# Design review of a minibinder against FMN reductase (NADPH)

The target is an FMN reductase (NADPH) from Pseudomonadota.

Target sequence: MQVVSLSGSPSPRSRSAWLLEWAHKHLAPRAKTARQLNLRGLPAFSLLTADFRDPDLCSAIDAVLDADVVLVGTPVYKAAYSGLLKTFLDLLPQDALAGKVVLPLATGGSPVHLLAIDYALKPVLGALGARHLLDGVFVADSQMPPHDTLGYLPDDAVLARLERALAPLAAQWPALPHSTPSRLPITESA

Starting binder sequence: LSRLSAEEYRALLLEILEHAMRKIEENGVSPKDARGVLKYLKAFLRSIGFALAVGEGEFDAIFDEYLAFFDDDDDDDDDDDDDFFRRFRR

Every structure described here is a computational estimate, as is every gain, loss or neutral effect.

Round 1. L41W is computed to be strongly unfavorable, and the starting sequence remains the working design. Leu41, on the binder's second helix, rests against the target's Leu115 and Tyr119. With tryptophan there, the binder cannot be placed reliably on the target, which suggests that the indole is too bulky for the space.

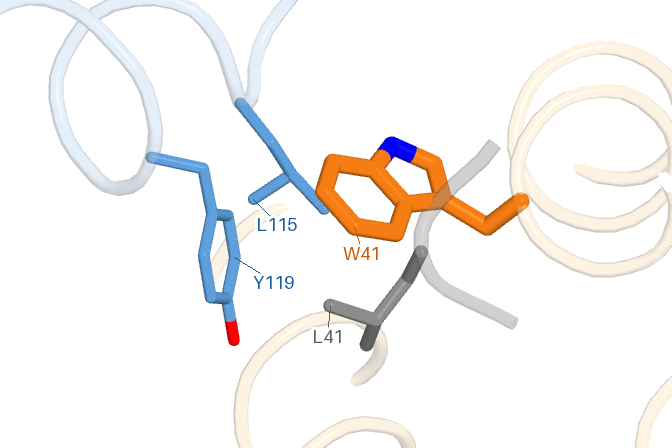
L41W is shown beside the target's Leu115 and Tyr119, with the old side chain in gray, the new one in orange and target residues in blue. The close-ups each come from a single predicted structure, whose polar contacts are dashed; the text goes by what most predictions agree on, which may be fewer bonds.

Round 2. For Y40D, the computed effect is highly unfavorable, so it is dropped. Tyr40, also on the binder's second helix, lies against the target's His113 and Leu115, whereas the aspartate variant yields no dependable model of the complex. A short, charged side chain is probably a poor substitute for a broad ring on this surface.

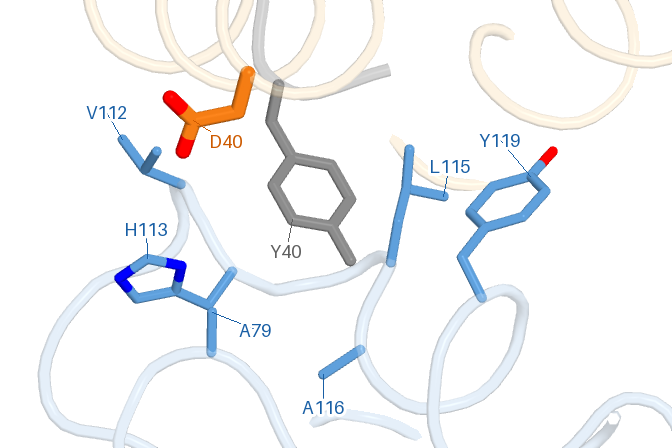
Y40D is shown with target residues including His113, Leu115 and Tyr119.

Round 3. Y40A is computed to be unfavorable and is not kept. Alanine gives up the tyrosine's contacts with the target's His113 and Leu115 and only grazes its Val112. The binder's His19 gains a hydrogen bond to the target's Asp118, but this apparently does not make up for the missing ring.

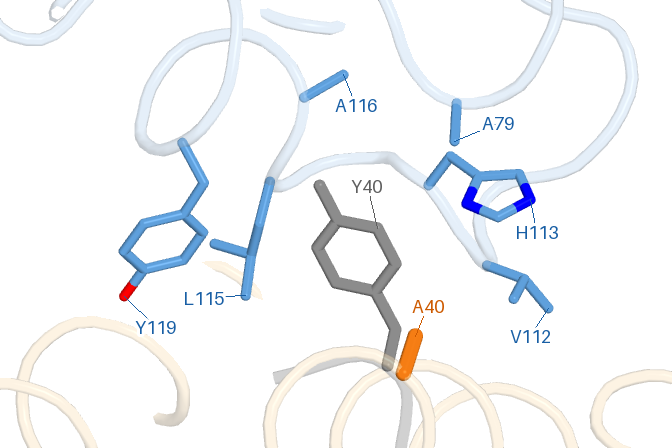
Y40A is shown near the target's Val112, His113 and Leu115.

Round 4. A favorable effect is computed for F44V, which becomes the working design. At this position on the binder's second helix, both phenylalanine and valine touch the target's Tyr119. The smaller hydrophobic side chain may fit more comfortably, though the unchanged contact does not itself explain the gain.

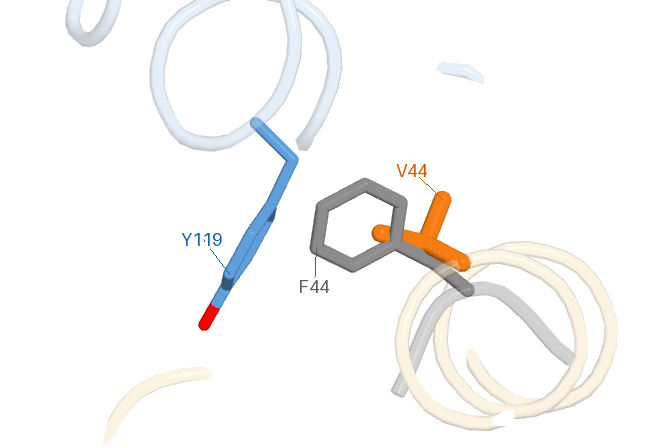
F44V is shown next to the target's Tyr119.

Round 5. N27Y is computed to be neutral, and the working design keeps its asparagine. Asn27, on the binder's first helix, touches the target's Leu114 and hydrogen-bonds to its Arg161. Tyrosine lies against the target's Leu114, Phe138 and Arg161, and hydrogen-bonds to the Phe138 backbone instead. The two sets of interactions seem to be worth about the same.

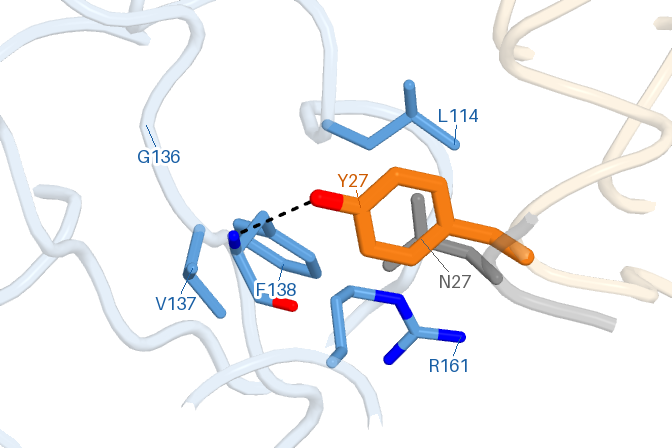
N27Y is shown with target residues including Leu114, Phe138 and Arg161.

Round 6. The pair D33M/V44W is computed to be very unfavorable, and neither mutation is retained. On the binder's second helix, Asp33 meets the target's Pro111 and Val112, while Val44 meets its Tyr119. The double mutant has no reliable bound arrangement. Excess bulk at position 44 would fit with round 4, but either mutation could be responsible.

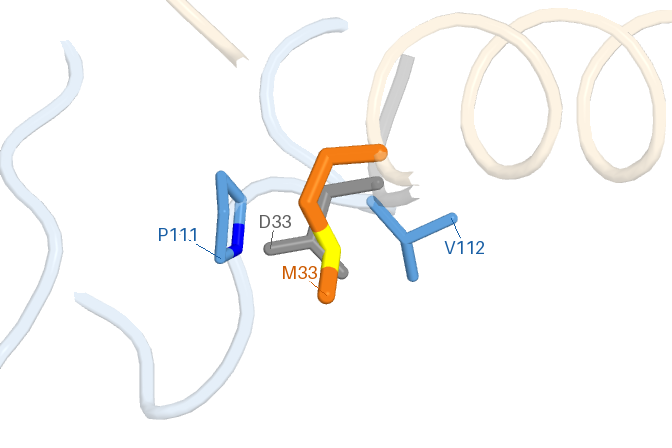
D33M is shown beside the target's Pro111 and Val112.

Round 7. The computed result for L41D is sharply unfavorable, so leucine stays. Its contacts with the target's Leu115 and Tyr119 give way to a complex that cannot be modelled with confidence. Burying a carboxylate against these side chains would be costly, so the position probably needs nonpolar character as well as the right size.

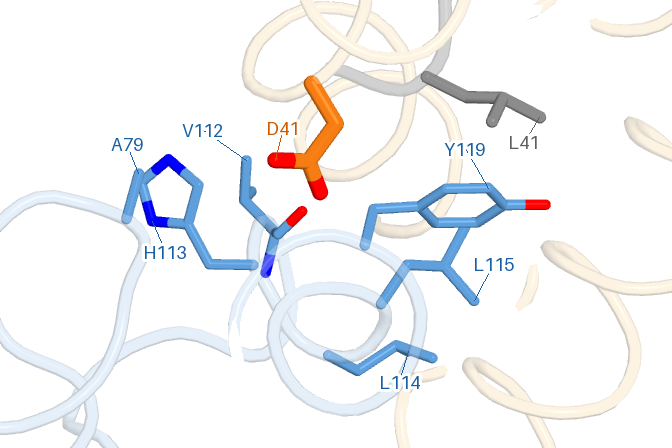
L41D is laid onto the earlier design's pose, with target residues including Leu115 and Tyr119.

Round 8. Together, I16H/F88Y are computed to be favorable, and both enter the working design. Ile16, on the binder's first helix, only brushes the target's Tyr119, whereas histidine rests against it and forms a hydrogen bond. Position 88, on the binder's fifth helix, makes no lasting target contact with either side chain. Elsewhere, the binder's His19 hydrogen-bonds to the target's Asp118, while its Lys23 and Tyr40 reach the target's Leu114 and Tyr119, respectively. His16 is a plausible contributor, but the two effects are not separated here.

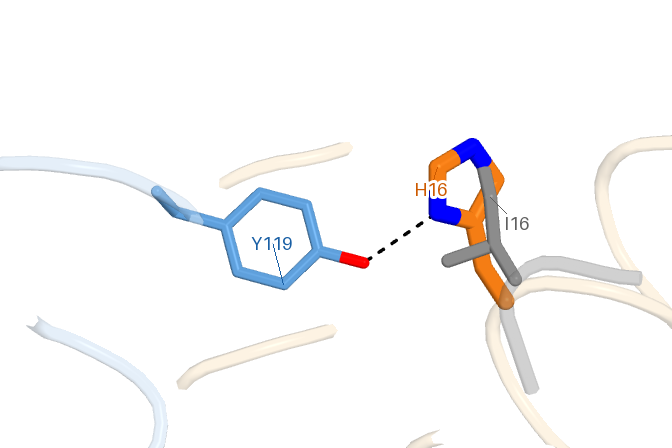
I16H is shown next to the target's Tyr119.

Round 9. H16M produces essentially no computed change, and histidine is retained. Methionine loses the hydrogen bond to the target's Tyr119 and scarcely reaches the ring. The binder's His19 switches its hydrogen bond from the target's Asp118 to Asp135. The binder's Lys23 gains one to the target's Gly136 backbone, and its Tyr40 leaves the target's Ala79. The His16 hydrogen bond thus appears dispensable, perhaps because neighboring interactions compensate.

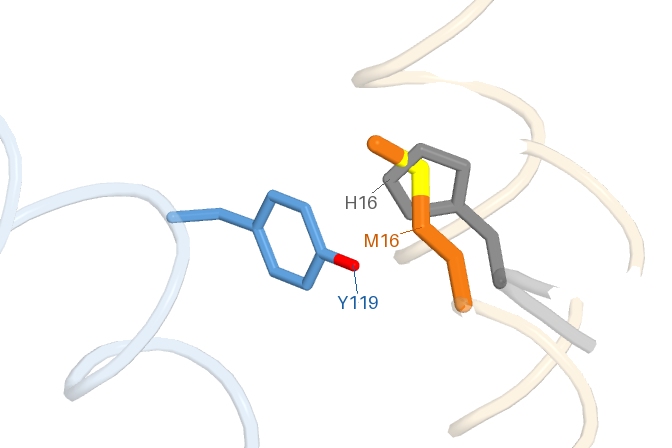
H16M is shown beside the target's Tyr119.

Round 10. A20P/V44A is computed to be markedly unfavorable and is discarded. Ala20, on the binder's first helix, just reaches the target's Leu115, while proline presses against both Leu115 and Tyr119. Alanine at binder position 44 loses valine's contact with that tyrosine. The binder's Arg22 gains a salt bridge to the target's Asp135, but its Lys23 loses both that partner and Leu114, and its Asp33 leaves the target's Val112. Proline may distort the helix and Ala44 may be too small, but their shares are unknown.

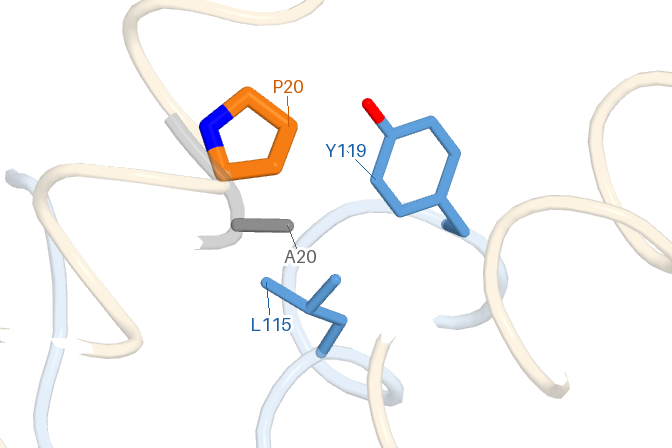
A20P is shown with the target's Leu115 and Tyr119.

Round 11. A large unfavorable effect is computed for A20I, leaving the working design unchanged. Isoleucine reaches the target's Leu114, Leu115 and Tyr119, well beyond alanine's light touch. The binder's Lys23, Val37 and Tyr40 also gain contacts, but its Lys23, Asn27 and Asp33 lose the target's Leu115, Leu114 and Val112, respectively. As may also be true of proline, the larger side chain seems to make its contacts by unsettling the surrounding interface.

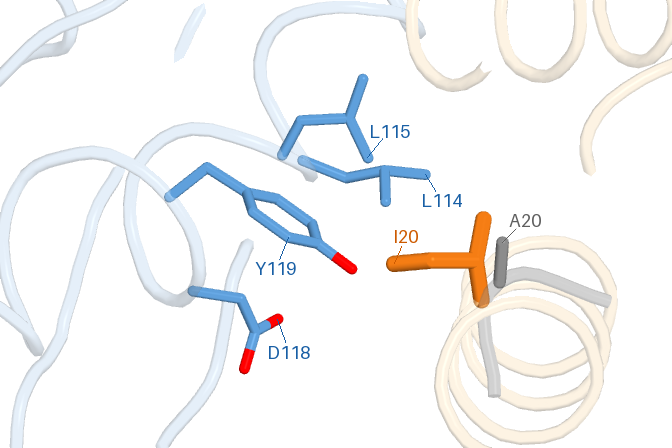
A20I is shown with the target's Leu114, Leu115, Asp118 and Tyr119.

Round 12. L41Y is computed to be strongly unfavorable and is not adopted. Like leucine, tyrosine contacts the target's Leu115 and Tyr119. However, the binder's His16 loses its hold on that Tyr119, and its Asp33 separates from the target's Val112. Taken with tryptophan and aspartate, this suggests a snug site suited to a medium-sized aliphatic side chain.

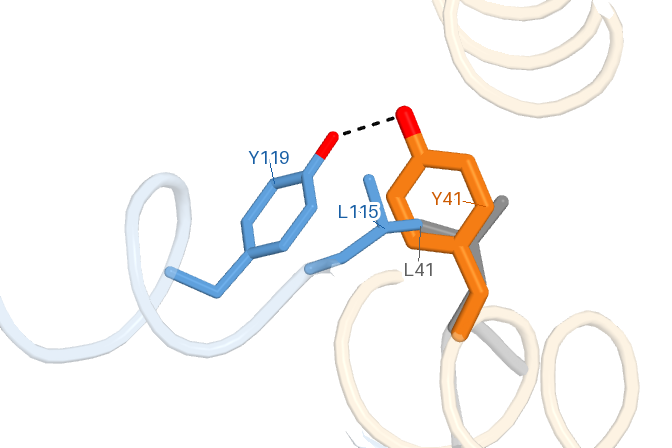
L41Y is shown against the target's Leu115 and Tyr119.

Round 13. With Y40G, the computed outcome is severely unfavorable, so tyrosine stays. In the working design, the binder's Tyr40 spans the target's Ala79, His113, Leu115 and Tyr119, and glycine holds none of them. All the replacements tried here remove the ring, the likely common cause of the losses. Glycine may also destabilize the helix.

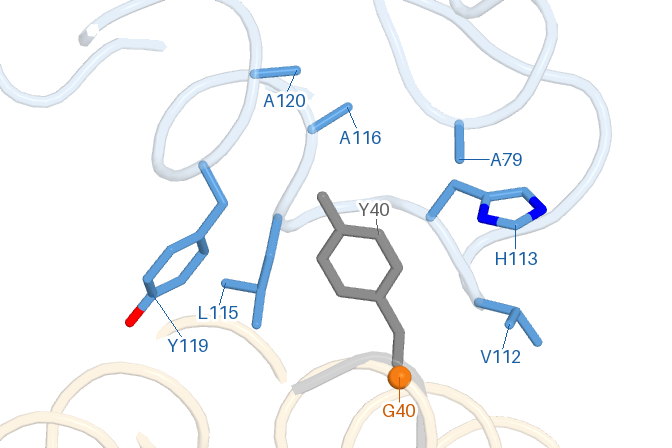
Y40G is shown with target residues including Ala79, His113, Leu115 and Tyr119.

Round 14. I48R is computed to be favorable and joins the working design. Ile48, farther along the binder's second helix, has no persistent contact with the target. Arginine is long enough to hydrogen-bond to the backbone of the target's Tyr119, which probably adds an anchor at the edge of the interface without crowding its center.

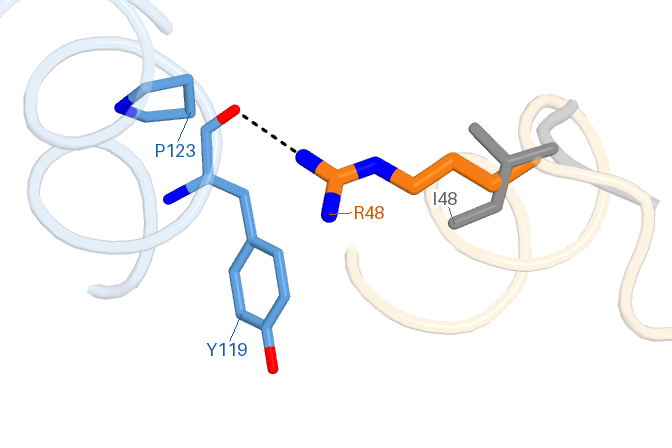
I48R is shown near the target's Tyr119 and Pro123.

Round 15. The computed effect of V37A is neutral, and it is not carried forward. Val37, on the binder's second helix, touches the target's Val112, Leu114 and Leu115, and alanine keeps the first two. The binder's Ala20 settles against the target's Leu115, and its Ile24 and Val29 against Leu114, while its Lys23 and Leu41 lose the target's Leu114 and Leu115, respectively. This repacking may offset the smaller side chain.

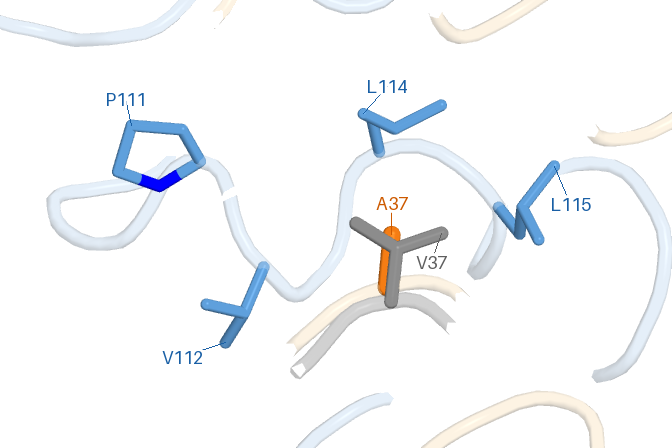
V37A is shown with the target's Pro111, Val112, Leu114 and Leu115.

The best design overall is the working design from round 14, carrying I16H/F44V/I48R/F88Y. It is computed to be far more favorable than the start, and its interface is predicted with confidence.

Final binder sequence: LSRLSAEEYRALLLEHLEHAMRKIEENGVSPKDARGVLKYLKAVLRSRGFALAVGEGEFDAIFDEYLAFFDDDDDDDDDDDDDFFRRYRR

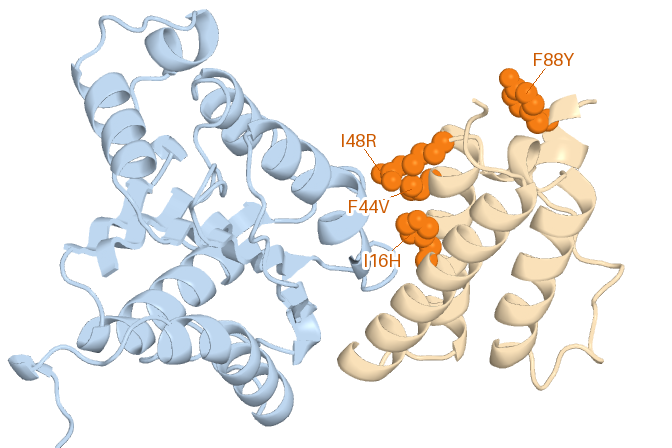
The whole final complex is shown with the target in pale blue, the binder in pale orange and side chains that differ from the start as orange spheres.

The predictions favor a binder that fits closely over the target's largely nonpolar stretch from Pro111 to Tyr119, especially Leu115 and Tyr119. On the binder, they favor a broad ring at position 40, leucine at 41, a compact hydrophobic residue such as valine at 44, and a small one such as alanine at 20.

Around this core, the binder's Arg48 is favored for its reach to the target's Tyr119 backbone. The binder's His19 and Lys23 pair with the target's Asp118 and Asp135, though neither is mutated to test its importance. Other binder positions are more forgiving, accepting histidine or methionine at 16, asparagine or tyrosine at 27, and valine or alanine at 37.

The predictions argue against removing the ring at binder position 40, placing an acidic residue at 40 or 41, and adding bulk at 20 or 41, even when the larger side chain touches more of the target.